# Shaping a minibinder for an allene oxide cyclase barrel-like protein

The target was a bacterial allene oxide cyclase barrel-like domain-containing protein, and the starting design was a 67-residue minibinder. All structures and binding effects described here were computed, not measured.

Target sequence: MANETLQTPAQGQICRSMAGLGNYNYAADGRSGVAALAGNLRGGVHFRQIGEFRDLGDGRLEGEFEHMFVTEDGSTLRTRDKSWGVAVPGTDYIVGGAAYTVVEGTGEFQDFKGTFRSWGTFAPKEGKAILRYEGQICRPD

Starting binder: NFEFFSSDGAEKLSAEDQKTVIMYYMELLMSYDEEEQKEILKQAKEYFSDNPDISYVFDVLAEGMGL

Structure prediction before any mutation:
């Protein structure tokens, strides 16, 4: 049974749009890496895989990551992420994305909470991906 | 752990179809309108209607995009 009360952002929250692109580069082990971001998170991020991917039985794989975003003004945003992926049959590409849940923020992200998402394509033989991120996160007013 | 994402045994797509898959991904990446994104996904699935494995990938993508 849910105990949450739905509130409108205008009455109790300040919200920030999350929108942009990330150019991802994986380390050789494929479990961590860095990305350059454009858009609302302009700056950089370090990410790492938590645990192992799990086969969902329908062609999809599910995994967990942690991201530490650092924007150009030095603000930080740390997230814990549930990721998904599926190979594109007959190609060398993977389609995937994640839901990013805010764990902690500093500076412009102080006290923000919520989840935003990404989706895009991975070129695993090159250790690269291009992801689009979108959504919003909010804090109490 | 990219090796975990294997498509072993899948028949290779023609060069034209590989380009078409990429084209739809780029169109989605460049779109900022939800109704436009839905139409692009519809067109991609219609193009690949005779390839259920590729059509399924676009279904998974749509779900991940929140559509």
């Amino acid at each position: 049974m849910a105990n949450e009360t739905l509130q409108t952002p205008a009455q109790g929250q300040i919200c920030r749009s999350m929108a942009g692109l990330g150019n991802y580069n994986y380390a050789a082990d494929g479990r961590s890496g860095v990305a350059a971001l454009a858009g609302n998170l302009r700056g950089g991020v370090h990410f790492r895989q938590i645990g192992e991917f799990r086969d969902l039985g329908d062609g999809r794989l599910e995994g967990e990551f942690e991201h530490m975003f650092v924007t150009e003004d030095g603000s930080t945003l740390r997230t814990r992420d549930k990721s998904w992926g599926v190979a594109v049959p007959g190609t060398d590409y993977i389609v995937g994305g994640a839901a990013y849940t805010v764990v902690e923020g500093t500076g412009e992200f102080q006290d923000f909470k919520g989840t935003f998402r990404s989706w895009g394509t991975f070129a695993p033989k090159e250790g690269k991906a291009i992801l689009r991120y979108e959504g919003q996160i909010c804090r109490p007013d | 752990n990219f090796e975990f994402f294997s498509s072993d045994g899948a028949e290779k797509l023609s060069a034209e179809d590989q380009k078409t898959v990429i084209m739809y991904y780029m169109e989605l990446l460049m779109s900022y309108d939800e109704e436009e994104q839905k139409e692009i996904l519809k067109q991609a699935k219609e193009y690949f209607s005779d390839n259920p494995d590729i059509s399924y990938v676009f279904d998974v993508l749509a779900e991940g995009m929140g559509l």

The binder's N-terminal loop lay along target Phe53, Pro89 and Pro124. Helix 1 reached from target Tyr93 to Trp119 and Arg132, while helix 3 covered target Val86, Val88 and Val95 and formed a salt bridge with target Arg60.

Each step mutated the parent sequence, meaning the best binder so far, and was judged against it.

## 1. Phe4Lys and Asp53Ala

Binder Phe4 had packed against target Phe53 and Leu61, and binder Asp53 against target Pro89. In the mutant, predicted binding was enhanced, and it became the parent sequence.

Lys4 hydrogen-bonded to the backbone of target Phe53, while Ala53 kept the proline contact. Either the new bond or the removal of a charge beside a nonpolar ring may have helped.

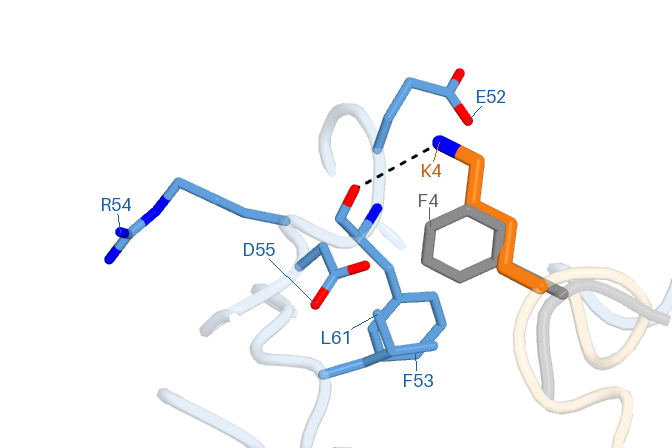
Phe4Lys near target Phe53 and Leu61, with the old side chain gray, the new one orange and target residues blue. Here and below, any dashes link polar atoms that lie close in one sampled model; the text goes by what most predictions agree on, which may be fewer bonds.

## 2. Phe2Arg, Ile22Leu and Leu29Met

Loop residue Phe2 had touched target Tyr26, Ile94, Phe122 and Pro124. In helix 1, Ile22 had met target Tyr93, and Leu29 target Trp119, Ile130 and Arg132. The model said these mutations weakened the interface, so they were dropped.

Met29 stayed against target Trp119 and Arg132, but Arg2 and Leu22 found no lasting partners, and binder Asn1 and Lys4 lost hydrogen bonds. Loosening the loop with little gained elsewhere was a possible cause.

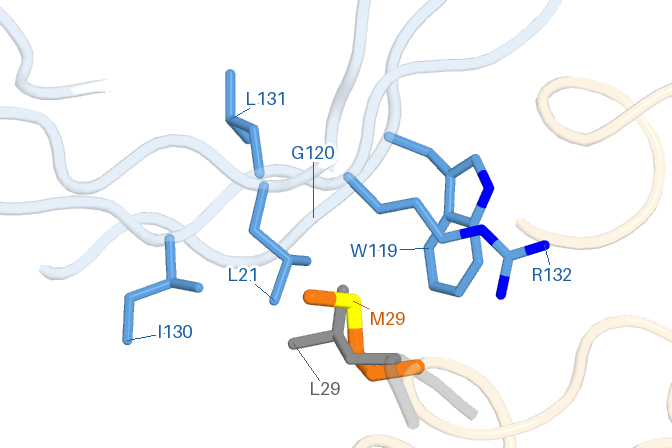
Leu29Met beside target Trp119, Ile130 and Arg132.

## 3. Lys4His, Glu11Asp and Gln18Met

Lys4 had bonded to the backbone of target Phe53; binder Glu11 and Gln18 had only grazed the target loop around Gly90. The prediction flagged a large possible affinity loss, and the parent sequence stayed.

His4 lost that bond, although Asp11 gained a backbone hydrogen bond with target Gly90 and Met18 rested on target Thr91. These mixed changes did not explain the size of the drop.

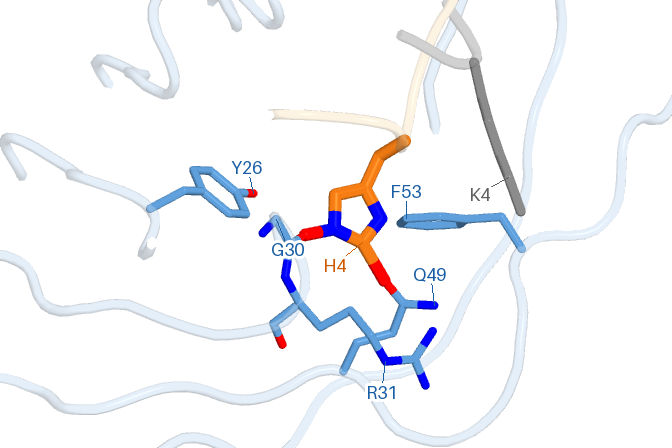
Lys4His near target Gln49 and Phe53, with the old binder overlaid on the new pose.

## 4. Lys4Arg, Glu11Asp and Met65Ala

Lys4 and Glu11 started as before, while Met65 in helix 3 had contacted target Trp119 and Arg117. When these mutations entered the parent sequence, predicted binding declined sharply, and none was kept.

Arg4 retained the backbone bond and Ala65 both partners, so the contacts offered little explanation. Glu11Asp, shared with the previous step, was a suspect but was never tested alone.

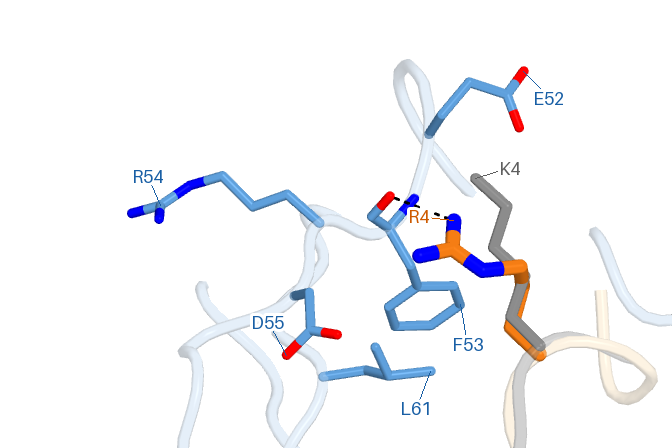
Lys4Arg beside target Phe53 and Leu61.

## 5. Phe2Gln and Phe5Leu

Phe2 had occupied the patch around target Pro124, and Phe5 had touched target Phe53, Leu61, Gly85, Val86 and Ile94. The mutant showed diminished predicted binding and was set aside.

Gln2 made no stable contact, Leu5 merely brushed target Ala87, and neighboring loop hydrogen bonds disappeared. The two rings probably helped seat the loop in this pose.

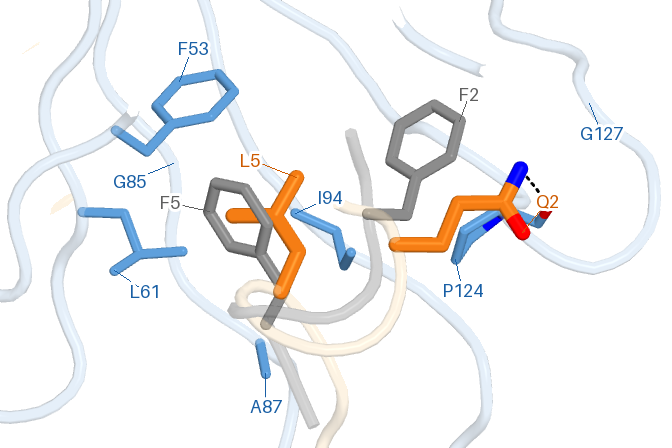
Phe5Leu and Phe2Gln with target Phe53, Ala87, Ile94 and Pro124.

## 6. Phe2Tyr, Phe5Gln and Leu13Ser

Both phenylalanines had lain on nonpolar target patches, and Leu13, further along the loop, on target Gly90 and Thr91. According to the model, the mutations greatly weakened the interface; they were discarded.

The binder shifted, and none of the new residues held a contact. Making three nonpolar loop positions more polar at once may have released the loop.

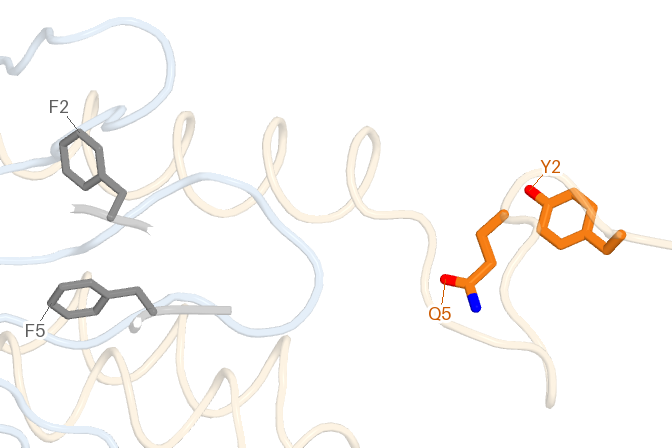
Phe5Gln and Phe2Tyr, with the old binder overlaid on the new pose.

## 7. Glu11Thr and Leu29Gly

Glu11 had skimmed target Gly90, whereas Leu29 had nestled against target Trp119 and Ile130. The pair was flagged for a large predicted affinity loss and was not retained.

The binder could no longer be placed reliably. Glycine removes side-chain packing and tends to destabilize helices, a plausible cause, though Glu11Thr may also have contributed.

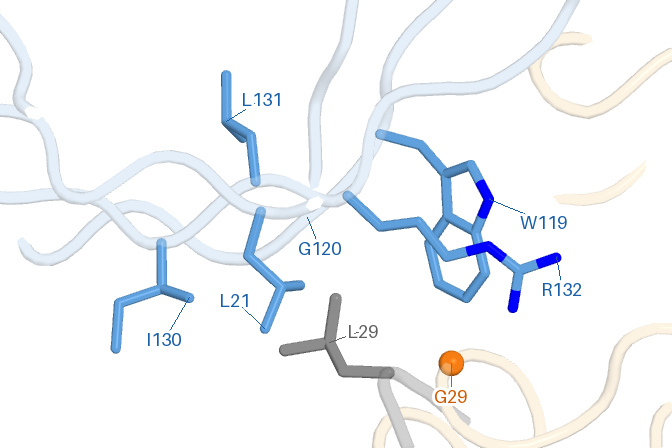
Leu29Gly with target Trp119, Ile130 and Arg132.

## 8. Phe2Met and Tyr25Val

Phe2 had sat by target Phe122 and Pro124, and Tyr25 in helix 1 had spanned target Val88, Val95 and Thr121. With both mutations introduced, computed binding fell steeply, leaving the parent sequence in place.

No trustworthy arrangement emerged. Removing both rings without compensation may have cost too much packing, but their effects could not be separated.

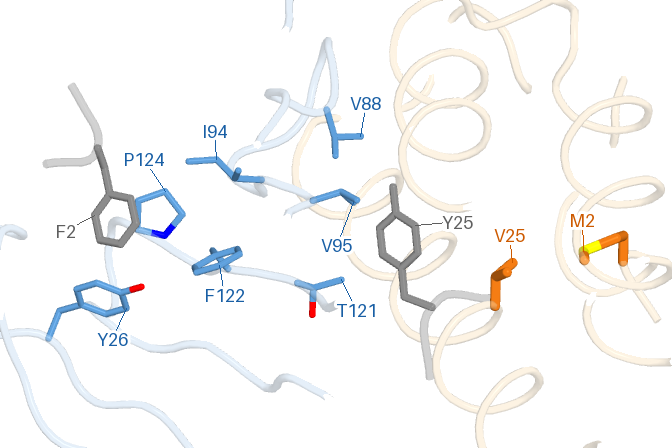
Phe2Met and Tyr25Val overlaid on the parent's pose, near target Val95, Thr121 and Pro124.

## 9. Val60Ile

Val60 in helix 3 had touched target Arg60, Trp84 and Val86. Predicted binding was essentially preserved in the mutant, and the parent sequence was unchanged.

Ile60 met the same residues, suggesting that the site had room for an extra carbon but gained nothing from it.

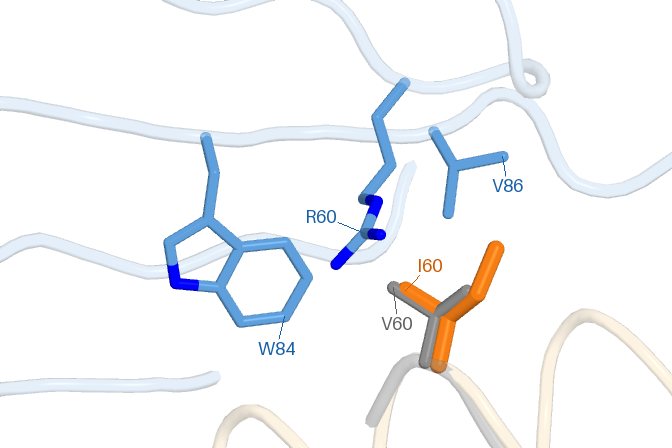
Val60Ile against target Arg60, Trp84 and Val86.

## 10. Phe2Ser and Phe5Tyr

Phe2 had covered the patch around target Pro124, and Phe5 the one around target Phe53. The model indicated a weaker interface, and the pair was dropped.

Ser2 disengaged, Tyr5 moved over to target Pro124, and binder Asn1 and Lys4 lost hydrogen bonds. One ring apparently could not serve both patches.

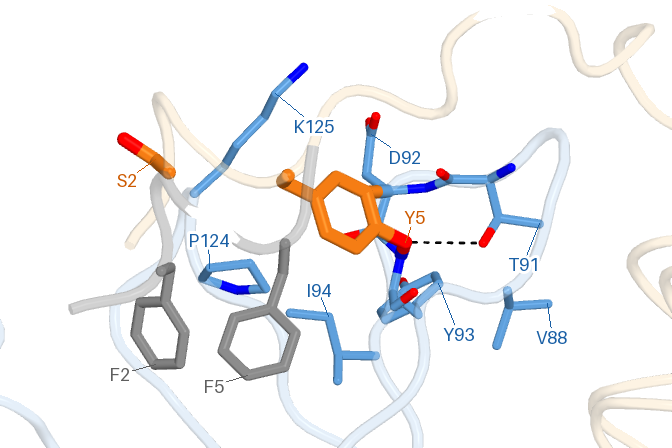
Phe5Tyr and Phe2Ser near target Tyr93, Ile94 and Pro124.

## 11. Phe5Tyr, Ile22Leu and Tyr25Ile

Phe5 had packed around target Phe53, Ile22 on target Tyr93, and Tyr25 across target Val88, Val95 and Thr121. The prediction flagged a possible affinity gain, and all three mutations joined the parent sequence.

The pose shifted. Tyr5 and Ile25 had no steady partners and binder Phe2 came away, but Leu22 reached target Val88, and binder Lys19 and Met23 met target Tyr93. A reseated helix 1 may have outweighed the lost loop contacts; no single mutation could be credited.

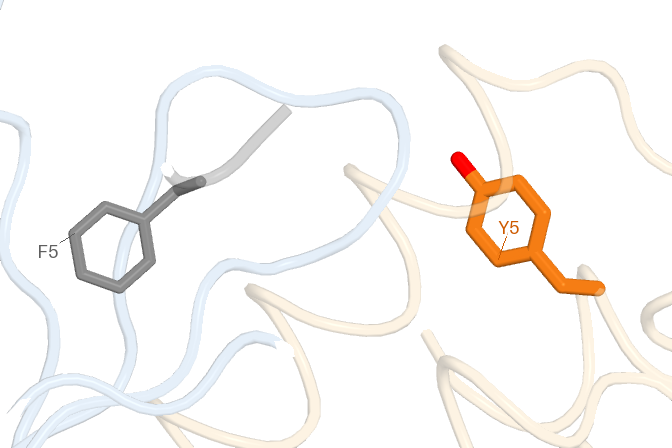
Phe5Tyr, with the old binder overlaid on the new pose.

## 12. Leu22Phe, Val57Tyr and Val60Leu

Leu22 had touched target Val88. In helix 3, Val57 had sat among target Val86, Val88 and Val95, and Val60 beside target Trp84. Once these mutations were introduced, predicted binding declined severely, and they were rejected.

The model found no dependable placement. All three side chains grew, so crowding over the target's valines was a reasonable inference.

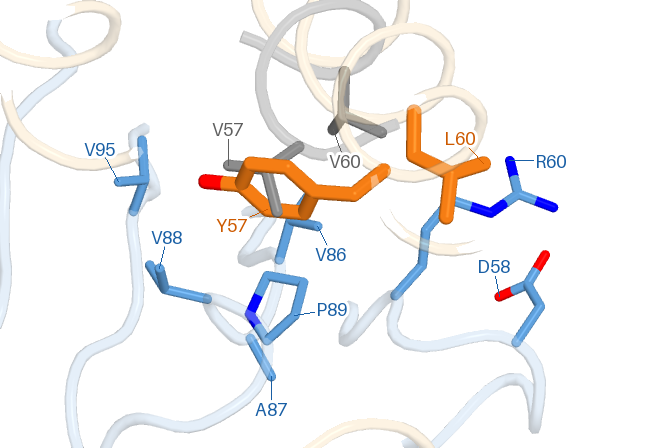
Val57Tyr and Val60Leu with target Arg60, Val86, Val88 and Val95.

## 13. Phe2Arg, Met23Arg and Met30Val

Phe2 had lacked a stable contact. In helix 1, Met23 had touched target Tyr93 and Thr121, and Met30 target Trp119 and Ile130 through Arg132. The mutant's predicted binding was greatly diminished, so it was discarded.

Arg2 remained free, and Arg23 kept only target Tyr93. Val30 met target Leu21 and Trp119 and kept its backbone bond to target Arg132, but no longer packed along that strand. Shorter reach at binder position 30, or charge at 23, may have been responsible.

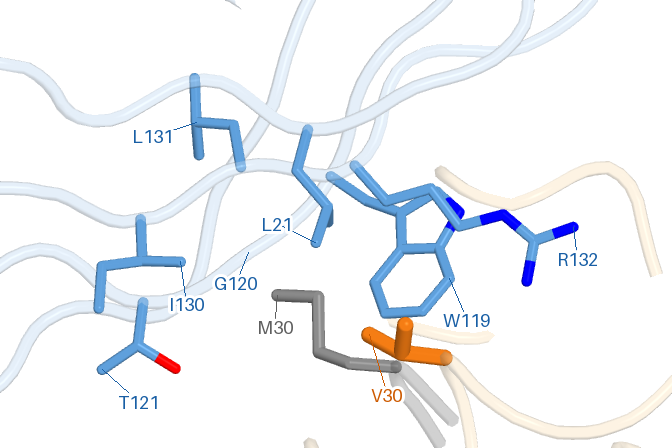
Met30Val near target Leu21, Trp119 and Arg132.

## 14. Met23Tyr, Met30Trp and Val57Asp

The two methionines had rested near target Tyr93 and Trp119, and Val57 on the target's three valines. The model reported a much weaker interface, and the parent sequence stood.

The pose was too uncertain to read contacts from. Burying aspartate against nonpolar side chains is usually costly, and the two bulky rings may also have fitted poorly.

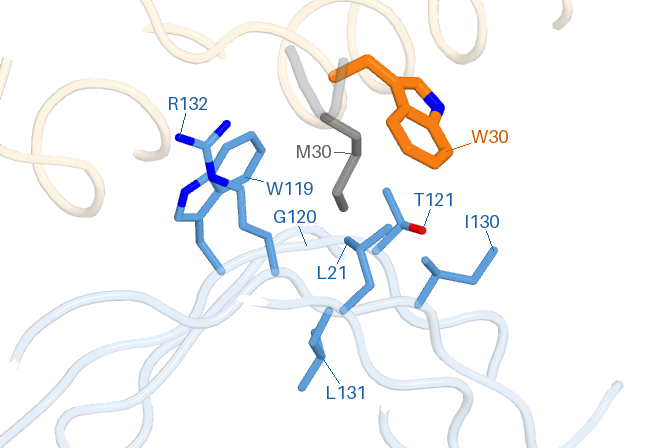
Met30Trp with target Trp119, Ile130 and Arg132.

## 15. Val60Ile, Leu61Tyr and Glu63Arg

Along helix 3, Val60 had adjoined target Trp84, Leu61 had touched target Val95 and Trp119, and Glu63 had formed the salt bridge with target Arg60. The calculation flagged a possible affinity loss, and nothing was carried forward.

Ile60 and Tyr61 kept their partners in a shifted pose, but Arg63 put a positive charge beside target Arg60. Repulsion replacing attraction was the likeliest explanation, although it was not isolated.

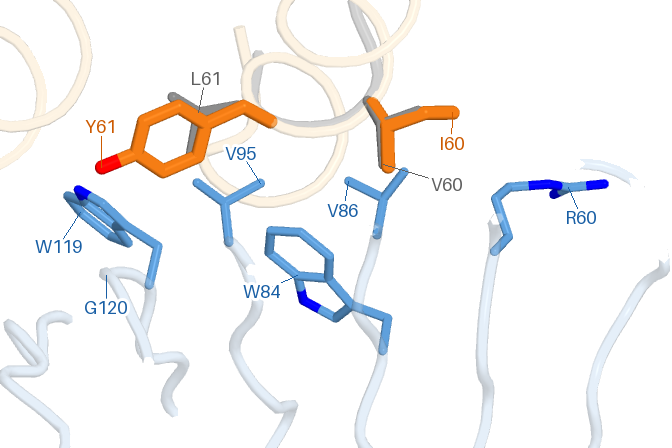
Val60Ile and Leu61Tyr beside target Arg60, Trp84, Val95 and Trp119.

## 16. Tyr56Asn and Gly64Asp

In helix 3, Tyr56 had hydrogen-bonded to target Asp58 and leaned on target Arg60 and Val86; binder Gly64 had lightly contacted target Trp84 and Arg117. When both were replaced, modelled binding dropped sharply, and the pair was rejected.

No reliable complex was predicted. Losing the ring's packing, or adding a charged side chain where there had been none, could have accounted for this.

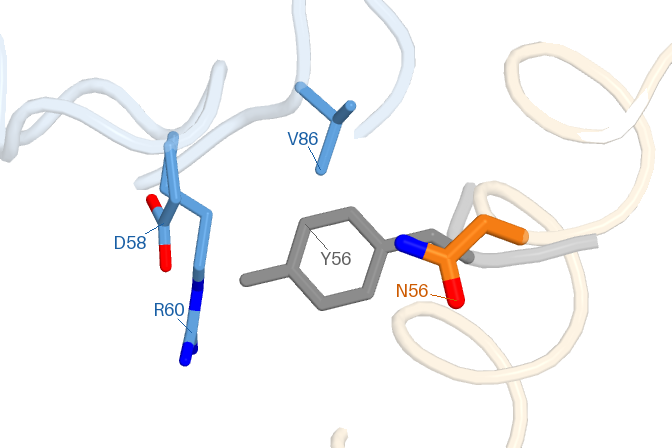
Tyr56Asn with target Asp58, Arg60 and Val86.

## 17. Phe2Arg

In this parent sequence, Phe2 had no lasting hold on the target. The mutant's predicted binding was about the same, and phenylalanine stayed.

Arg2 was likewise unengaged, which probably explained the tolerance. It also suggested that the methionine replacements had driven the loss in step 13.

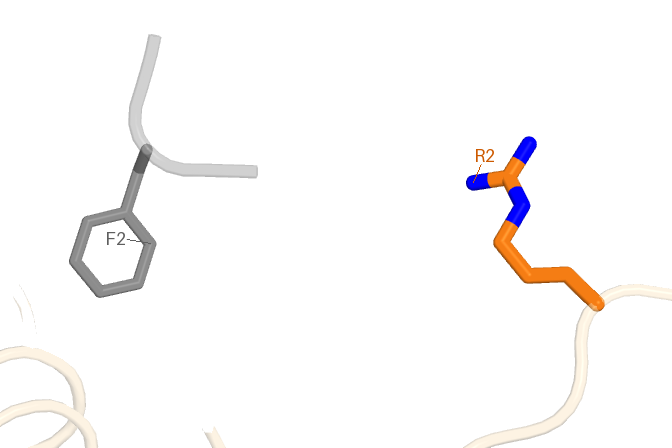
Phe2Arg, with the old binder overlaid on the new pose.

## 18. Leu29Met

Leu29, near the end of helix 1, had touched only target Trp119 in this parent sequence. The model said Leu29Met strengthened the interface, and it was carried forward.

Met29 additionally reached target Gly120, Ile130 and Leu131, with a backbone hydrogen bond to target Arg132. The pose shifted, returning binder Phe2 to the target while binder Lys19 let go. Methionine's long, flexible chain probably fitted this surface better. The same mutation had belonged to an unfavorable set in step 2, showing how companions or background can mask a useful change.

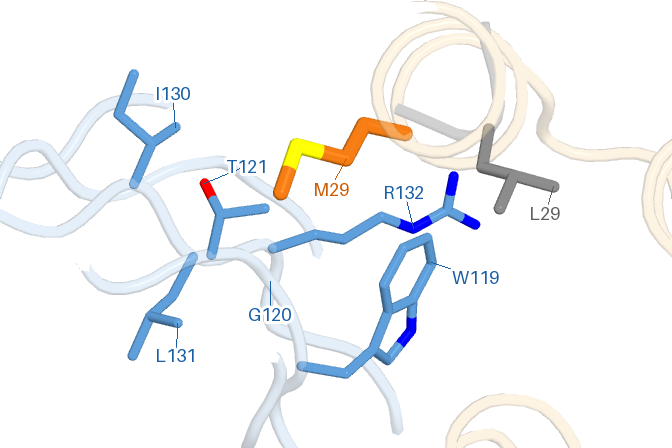
Leu29Met among target Trp119, Gly120, Ile130, Leu131 and Arg132.

## 19. Phe2Arg, Ser7Pro and Val60Ile

Phe2 had packed against target Phe53, Ile94, Phe122 and Pro124. Loop residue Ser7 had bonded to the backbone of target Val88, Gly90 and Thr91, and binder Val60 had remained by target Trp84. The prediction flagged little if any change in affinity, so the parent sequence was retained.

Ile60 kept its partners, but Arg2 and Pro7 disengaged, and binder Tyr5 lost contacts too. These losses did not explain the neutral result; the loop may have contributed little in this background.

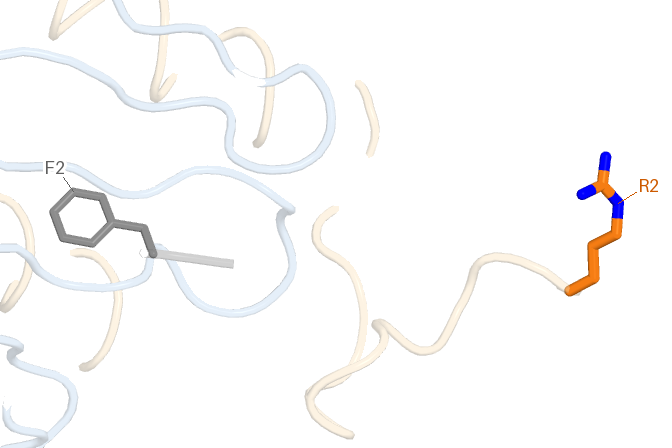
Phe2Arg, with the old binder superimposed on the new pose.

## The resulting design and what the target favors

The best design came from step 18 and was predicted to bind far better than the start, with a confidently modelled interface. It carried Phe4Lys, Phe5Tyr, Ile22Leu, Tyr25Ile, Leu29Met and Asp53Ala.

Final binder: NFEKYSSDGAEKLSAEDQKTVLMYIMELMMSYDEEEQKEILKQAKEYFSDNPAISYVFDVLAEGMGL

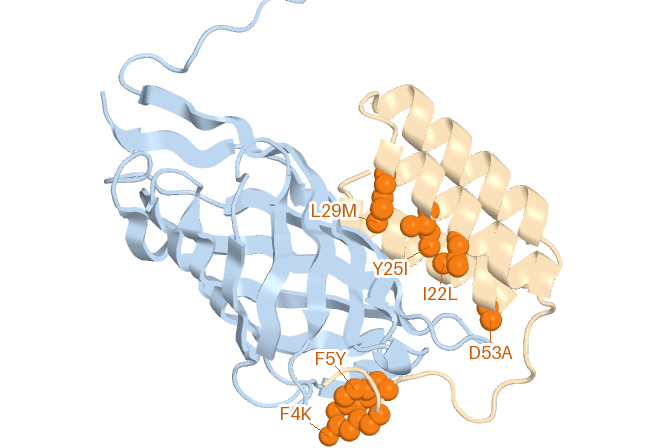
The final complex, with the target pale blue, the binder pale orange and side chains that differ from the start as orange spheres.

In helix 1, the predictions favored flexible nonpolar side chains against target Trp119 and the strand from Ile130 to Arg132. Binder Met29 was the only gain traced to one mutation. Binder Leu22 and Ile25 were favored as part of a group, and keeping Met23 and Met30 was preferred to the replacements tried.

In helix 3, they favored compact Val57 over the target's valines, valine or isoleucine at position 60, and retention of Tyr56, Leu61 and Gly64, with acidic Glu63 facing target Arg60. The N-terminal loop depended more on context: aromatic residues at binder positions 2 and 5 appeared useful early, but position 2 later tolerated arginine.

The changes to avoid, all inferred from combined mutations, were aspartate at binder position 11, glycine at 29, bulk or charge at 57, and a positive charge at 63.